Substitutions in a nanobody modelled against GroES

The target, the bacterial co-chaperonin GroES: MISKKLTPIGDRVVVKPEPEEQKTKSGIVLPDTAKEKPSEGTVVAVGTGRILDNGQKVPIEVKVGDRVIYSKYGGTEVKIDNEEYIILAERDILATKG

The starting binder, a nanobody of 122 residues: QVQLQESGGGLVQAGGSLRLSCAVSGSTSGIVEMDWYRQAPGKQRELVASLASRGGTYYADSVKGRFTITRDNAKNTVYLQMNSLKPEDTAVYYCHALSVDLAGGLTVNNYWGQGTQVTVSS

Here is the predicted structure of the unmutated complex.
């Protein structure tokens, strides 16, 4: 078994995305407005937070195990053991679902 | 190591209900998400329902409003309540756990059960 370790830094968050539904129930391609739906996924790792100009550390507010709604267009896709994950800045996380 | 064992599958008539169970054992503290997938013969495995460890849920459009994922932490068991079953729900249903190791950085593990057959007849 080969595992790959990834540690996000600063305000970065690693999320396992849920798969997107790619077809309508009739097979018709969705309108362009459907392409803008926020994505959701589960937080698998968090960074330690930001360091401000005055040296203060602002901890990241999301926690491992949170389900989040996020903007995927700000993130960077990565593969860990052939599974897709996305690295986001905290600002790209729009909400947690609870 | 996480071990998953599904149960509760079987034959049911259309419109009926079943509740699947997934017993979870082993090192469970790293689990961040529990899921149900299904796979019909000749088709790709698809995500049916997902429950994040801190509470959020997701459902595929094909099952939304009919299926409910829940967890009993005292029993270390995850359930899938399946109502208003249709022949299209016929598949092997798999329990899945996404687990992270928090020591020494991110290590991600995927654990799968052996599956339980659900057959919905008309």
């Amino acid at each position: 078994m080969i595992s790959k370790k990834l540690t996000p830094i600063g305000d970065r968050v690693v999320v396992k995305p849920e798969p997107e539904e790619q077809k309508t129930k009739s097979g018709i391609v969705l309108p362009d407005t459907a392409k803008e739906k926020p994505s959701e996924g589960t937080v698998v790792a968090v960074g330690t937070g930001r360091i401000l100009d005055n040296g203060q550390k602002v901890p990241i507010e999301v926690k491992v195990g949170d389900r989040v709604i996020y903007s995927k267009y700000g993130g960077t896709e990565v593969k860990i053991d052939n599974e897709e994950y996305i690295i986001l800045a905290e600002r790209d996380i729009l909400a947690t679902k609870g | 190591q996480v071990q998953l064992q599904e149960s509760g599958g079987g034959l049911v008539q259309a419109g009926g209900s079943l509740r699947l169970s997934c017993a979870v054992s082993g090192s469970t503290s790293g689990i961040v998400e529990m899921d149900w997938y299904r796979q019909a013969p000749g088709k790709q495995r698809e995500l049916v329902a997902s429950l994040a460890s801190r509470g959020g849920t997701y459902y595929a459009d094909s099952v939304k409003g009919r299926f409910t994922i829940t967890r009993d932490n005292a029993k270390n068991t995850v359930y899938l309540q399946m109502n208003s079953l249709k022949p299209e729900d016929t598949a092997v249903y798999y329990c899945h756990a996404l687990s992270v190791d928090l020591a020494g950085g991110l290590t991600v593990n995927n654990y799968w059960g052996q599956g339980t057959q659900v057959t919905v007849s008309s």

The site ran across several GroES strands and their neighbouring loops. In the starting model, the binder's CDR1 and CDR2 faced a largely polar patch that included target T42, G65, D66 and R67, with E18 and K63 at its margins. CDR3 lay over a more hydrophobic surface formed by target L6, V44, A45 and Y85. Numbering is sequential along each chain and follows no antibody scheme, and every substitution was made in the binder.

No binding was measured here; all structures and effects are computed predictions. Each mutant was built on the best design up to that point, the working design, and compared with it.

The Y58S form of the binder was predicted to grip the target much more tightly. In CDR2, the tyrosine had rested against target E18, whereas the serine hydrogen-bonded to it. Binder L47 shifted from target P19 to E18, binder E33 no longer sat near the like charge of E18, and the backbone of binder G56 lost its hydrogen bond to target R67. A small hydroxyl donor probably suited the carboxylate better than an aromatic ring did, and the eased repulsion may have contributed. Y58S became the working design.

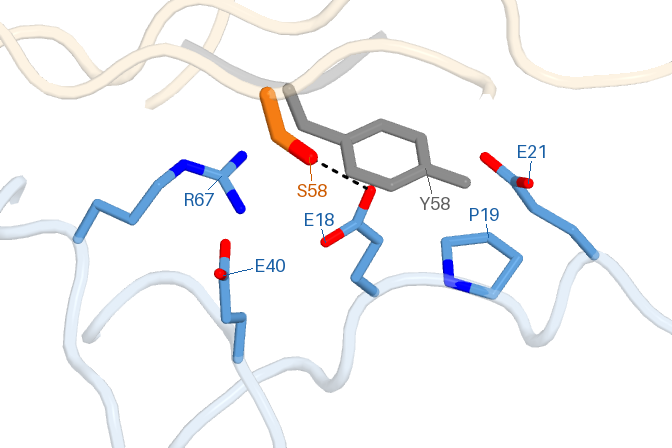
Y58S with target E18, P19 and R67, showing the old side chain in gray, the new one in orange and target residues in blue. These views use one predicted model apiece and draw its polar contacts as dashes; the text counts only contacts that most of the models share.

V108L brought a large loss of predicted affinity. This CDR3 valine lay against target Y85, and leucine kept that contact while also reaching V44. However, binder L106 came away from target V14, and the backbone of binder D61 lost a hydrogen bond to target E21. The longer side chain may have nudged the binder out of its fit.

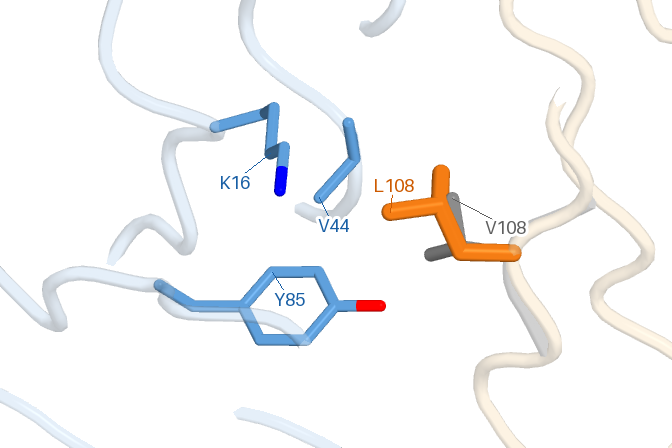
V108L with target K16, V44 and Y85.

The G55K change seemed to hurt badly in the prediction. The CDR2 glycine had only grazed target G98, and with lysine there the complex could not be modelled reliably. Glycine allows tight backbone turns and takes little room, and either property could have mattered.

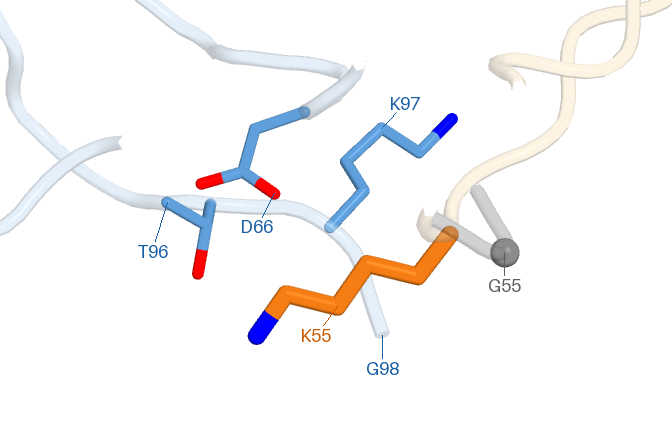
G55K with target D66, K97 and G98.

Against the working design, G105L likely lost on binding by a wide margin. Glycine at this CDR3 position skimmed the target loop from K5 to T7. Leucine made contact with K5, but the adjacent binder L106 lost target V14, suggesting that the added bulk disturbed its seating.

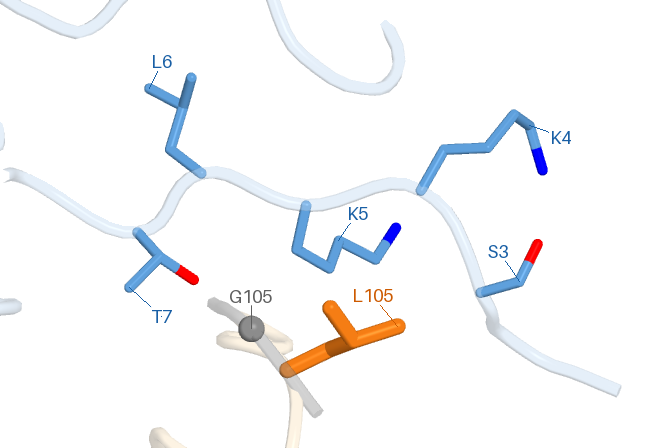
G105L with target K5, L6 and T7.

With T57L, predicted binding dropped. This CDR2 residue hydrogen-bonded to target K97 through its backbone both before and after the substitution, and leucine added nothing new. The contacts did not explain the loss.

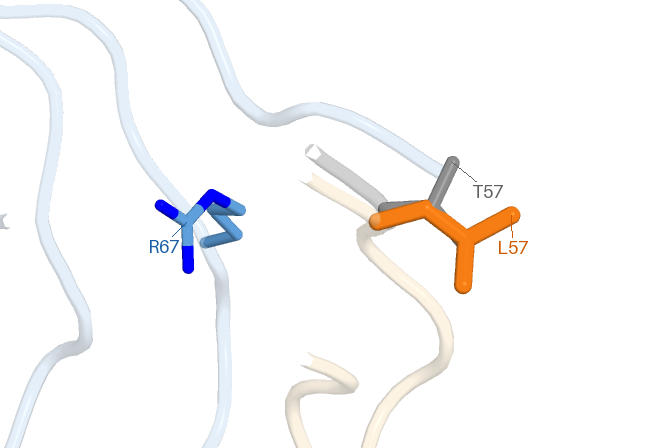
T57L with target R67.

The computed effect of R54W was strongly unfavorable. In CDR2, the arginine had lain along target K63, G65 and D66, forming a salt bridge with D66 and a main-chain hydrogen bond with G65. The tryptophan mutant gave no dependable binding geometry. A rigid, neutral ring cannot pair charges with an aspartate, which may be part of the reason.

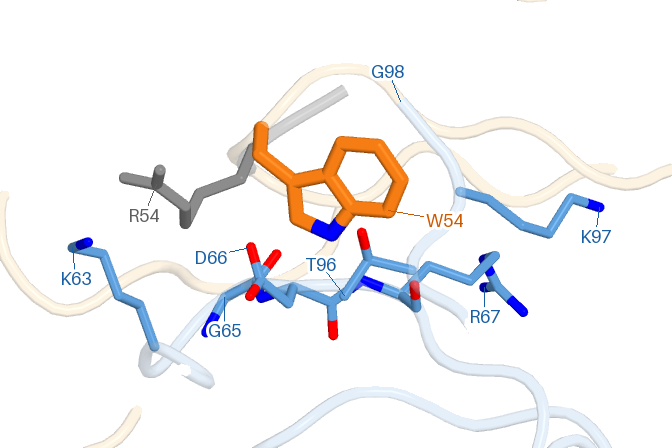
R54W, superimposed on the working design's pose, with target K63, G65, D66 and R67.

The V32W form was expected to hold the target far less tightly. This CDR1 valine sat against target T42 and G65, and its replacement left the binder's placement uncertain. Glycine has no side chain, so a partner can come right up to its backbone, and such a close approach plausibly left no room for an indole.

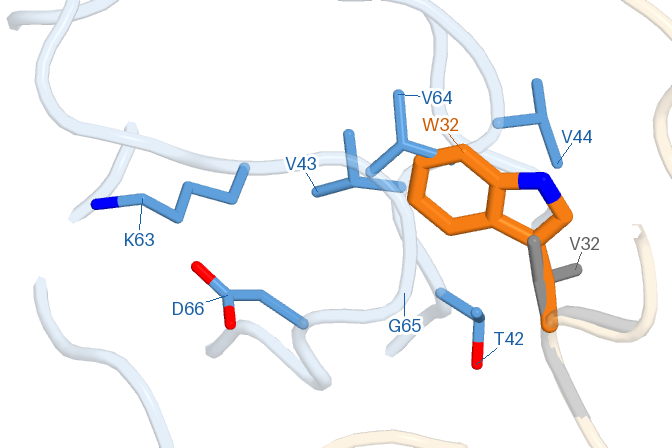
V32W, overlaid on the working design's pose, with target T42, V64 and G65.

L106R produced a steep loss in predicted affinity. The CDR3 leucine had covered target V14, V44 and A45. Arginine kept A45 and the main-chain hydrogen bond to target L6, and added a bond to the backbone of target V46, but it gave up V14 and V44. Elsewhere, binder S58, T107 and V108 picked up target E40, S3 and V44 respectively, while binder D61 lost its bond to target E21. The new contacts apparently could not make up for putting a charge on a hydrophobic patch.

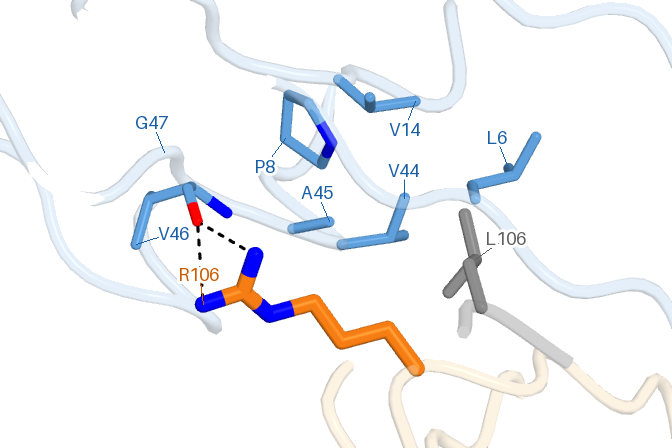
L106R with target L6, V14, V44, A45 and V46.

G55Q appeared to do serious harm to modelled binding. As with lysine, the glycine's faint contact with target G98 gave way to a complex with no trustworthy arrangement. Glutamine is neutral, so charge alone could not account for both results, and a need for glycine's size or flexibility seemed more likely.

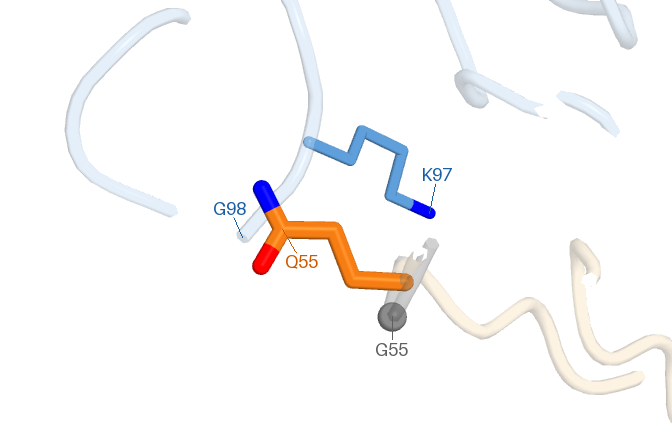
G55Q with target K97 and G98.

Compared with the working design, G105M was a likely loser on binding, and by a long way. Where glycine had brushed target K5, L6 and T7, methionine leaned on K5. Binder L106 again lost target V14, and this time its main-chain hydrogen bond to target L6 as well. Branched and flexible side chains had thus both unsettled the same neighbour, which argued for leaving this position small.

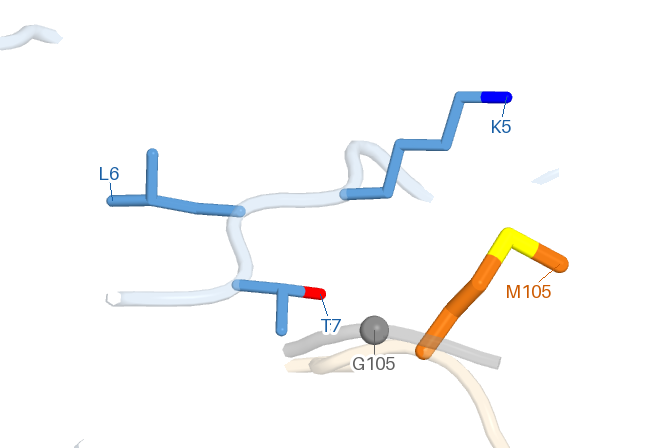
G105M with target K5, L6 and T7.

Given R54E, modelled binding fell sharply. Glutamate still lay along target K63, G65 and D66 and kept the main-chain bond to G65. It traded the salt bridge with D66 for one with K63, which left its negative charge close to that of D66. Binder L47 also regained target P19, and binder L106 lost target V14. Pairing with D66 seemed to be worth more than pairing with K63.

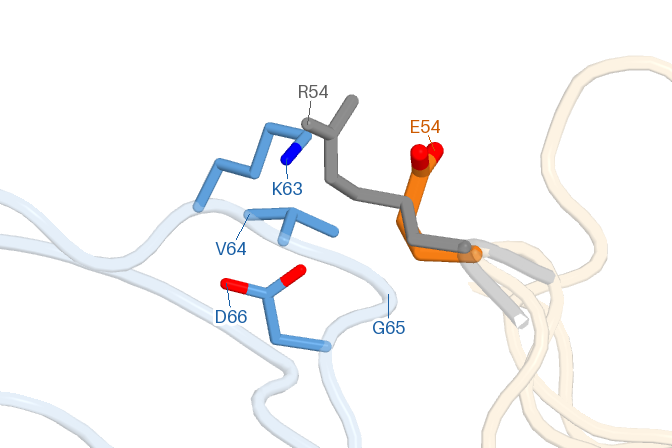
R54E with target K63, G65 and D66.

The effect of L102N on computed binding was favorable. The CDR3 leucine had simply touched target A45. Asparagine kept that contact and added a hydrogen bond to the backbone of target V44. An amide of similar size can engage an exposed main-chain group as leucine cannot, and that probably explained the gain. L102N joined Y58S in the working design.

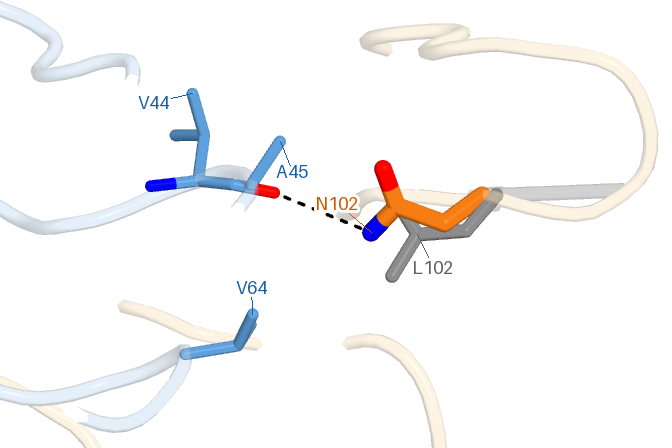
L102N with target V44, A45 and V64.

The V108F form was predicted to have a much weaker grip. Valine had contacted only target Y85, while phenylalanine spread over L6, V44, A45 and I80 too. Yet binder N102 lost its hold on target V44 and A45, and binder T107 lost a hydrogen bond to target K5. As with leucine, a larger residue here seemed to gain contacts at the expense of others in CDR3.

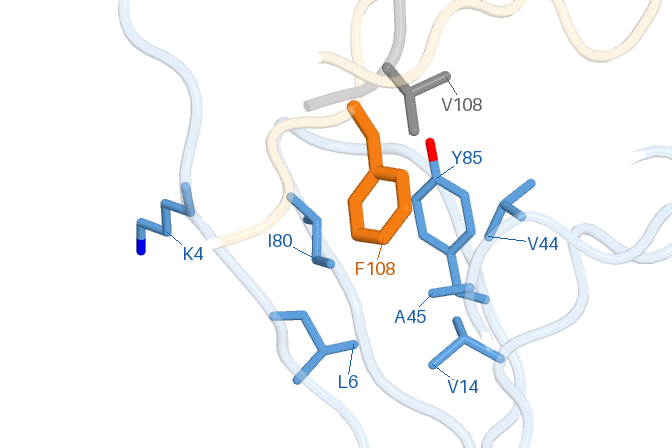
V108F with target L6, V44, A45, I80 and Y85.

V32M also led to a large predicted affinity loss. Methionine reached target V64 but abandoned T42 and G65, the valine's partners. In CDR3, binder N102 lost target V44 and A45, and binder L106 exchanged target V14 for L6. Together with the tryptophan mutant, this suggested a spot sized for a compact side chain.

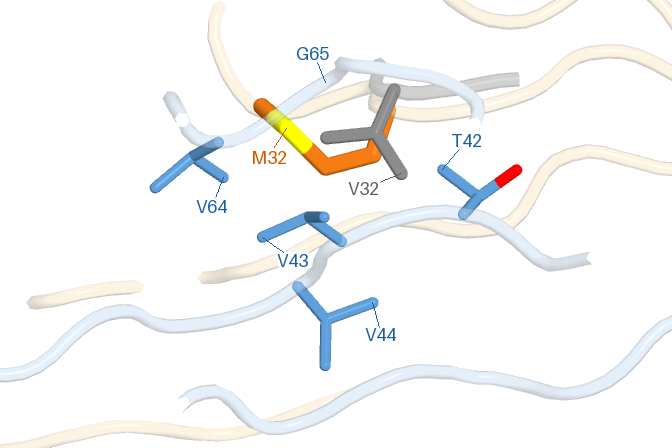
V32M with target T42, V64 and G65.

The S50D change looked very damaging to predicted binding. The CDR2 serine had hydrogen-bonded to target R67. Aspartate made this a salt bridge, but brought its charge near target E18, and binder N102 slipped off target A45. Repulsion from E18, perhaps with the cost of stripping water from a carboxylate, may have outweighed the new ion pair.

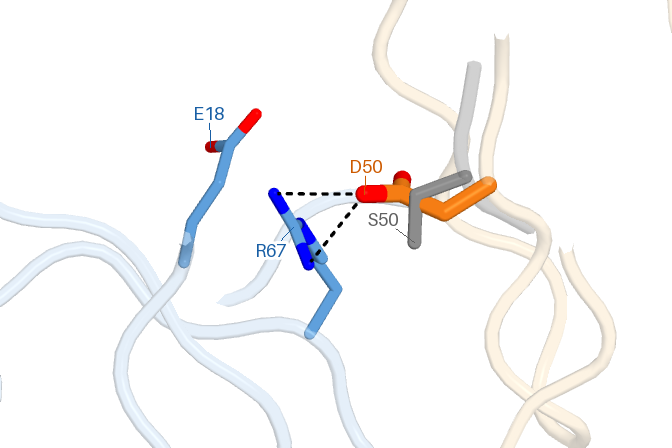
S50D with target E18 and R67.

Set against the working design, D101T likely lost on binding. Neither aspartate nor threonine at this CDR3 position made a lasting contact with the target. Even so, binder N102 let go of target V44 and A45, and binder T107 lost its bond to target K5. The aspartate may have helped to hold the loop in shape.

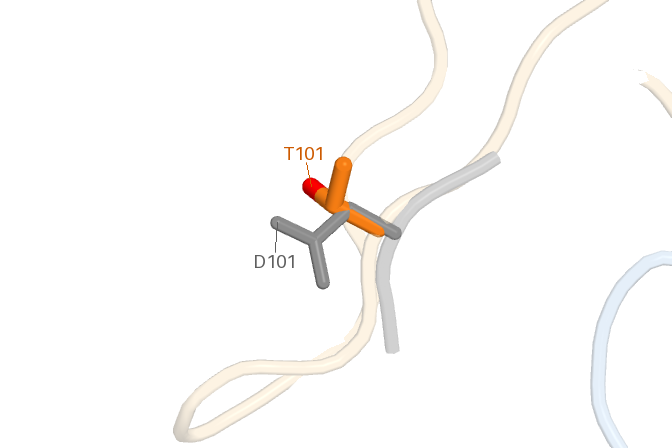
D101T, with no target residue close enough to be drawn.

With R54F, expected binding dropped steeply. Phenylalanine removed the charge that had paired with target D66 and, like tryptophan, yielded no convincing model of the complex. Every replacement tried here had given up the positive charge, which pointed to that salt bridge as an important anchor.

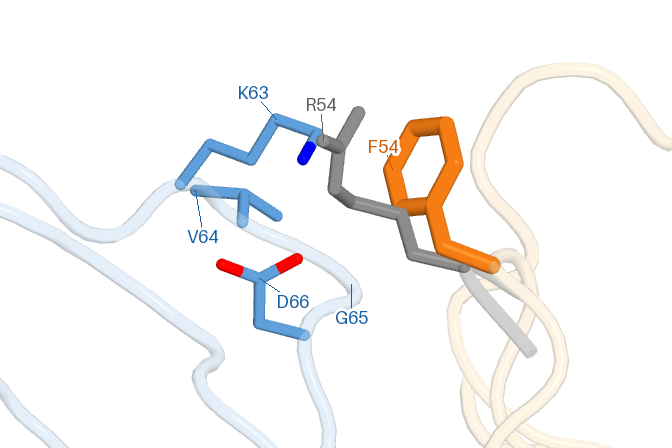
R54F with target K63, G65 and D66.

The predicted effect of G56Q was heavily unfavorable. This CDR2 glycine had only lightly met target R67, K97 and G98. Glutamine lay against R67 and K97 and hydrogen-bonded to the K97 backbone. However, binder A52 lost target R67, binder R54 lost its main-chain bond to target G65, and binder N102 lost target A45. The side chain seemed to make room for itself by displacing the rest of the loop.

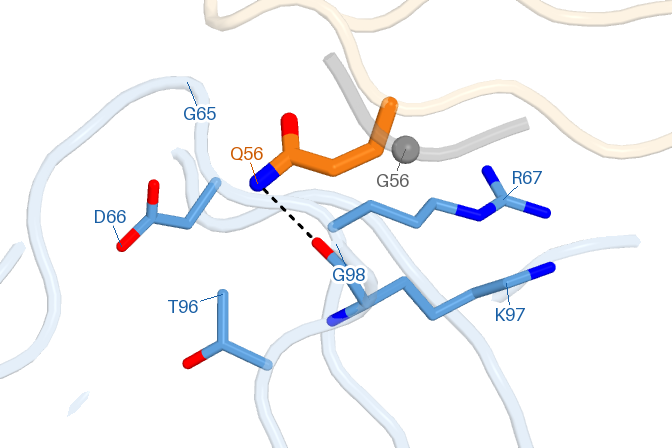
G56Q with target G65, R67, K97 and G98.

The best design overall carried Y58S and L102N. It was predicted to bind far better than the starting nanobody, and its interface was modelled with confidence.

Its sequence: QVQLQESGGGLVQAGGSLRLSCAVSGSTSGIVEMDWYRQAPGKQRELVASLASRGGTSYADSVKGRFTITRDNAKNTVYLQMNSLKPEDTAVYYCHALSVDNAGGLTVNNYWGQGTQVTVSS

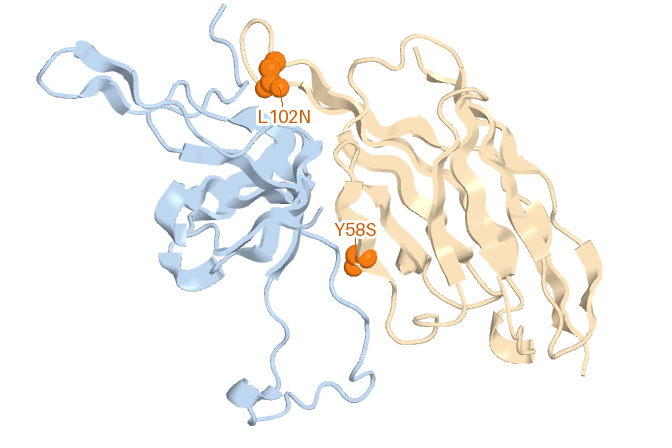
The whole final complex, with the target in pale blue, the binder in pale orange and the side chains that differ from the start as orange spheres.

On the polar side of this site, the predictions favor arginine at binder position 54 to pair with target D66, and small neutral hydroxyls at 50 and 58 to bond with target R67 and E18. Binder E33 bridged to target R67 and bonded to T42, although it was never varied. Position 32 appears to need a compact residue such as valine against target T42 and G65. On the hydrophobic side, the models favor leucine at binder 106 over target V14, V44, A45 and I80, valine at 108 beside target Y85, and asparagine at 102 to reach the backbone of target V44.

The predictions argue against replacing the binder's glycines at 55, 56 and 105 with long side chains, enlarging 32 or 108, putting arginine at 106, or bringing acidic groups near target E18 or D66. They also favor keeping binder T57 and D101, for reasons the direct contacts did not reveal. In these models GroES rewarded modest polar side chains with a well-placed hydrogen-bond partner, while extra bulk tended to disturb the contacts already in place.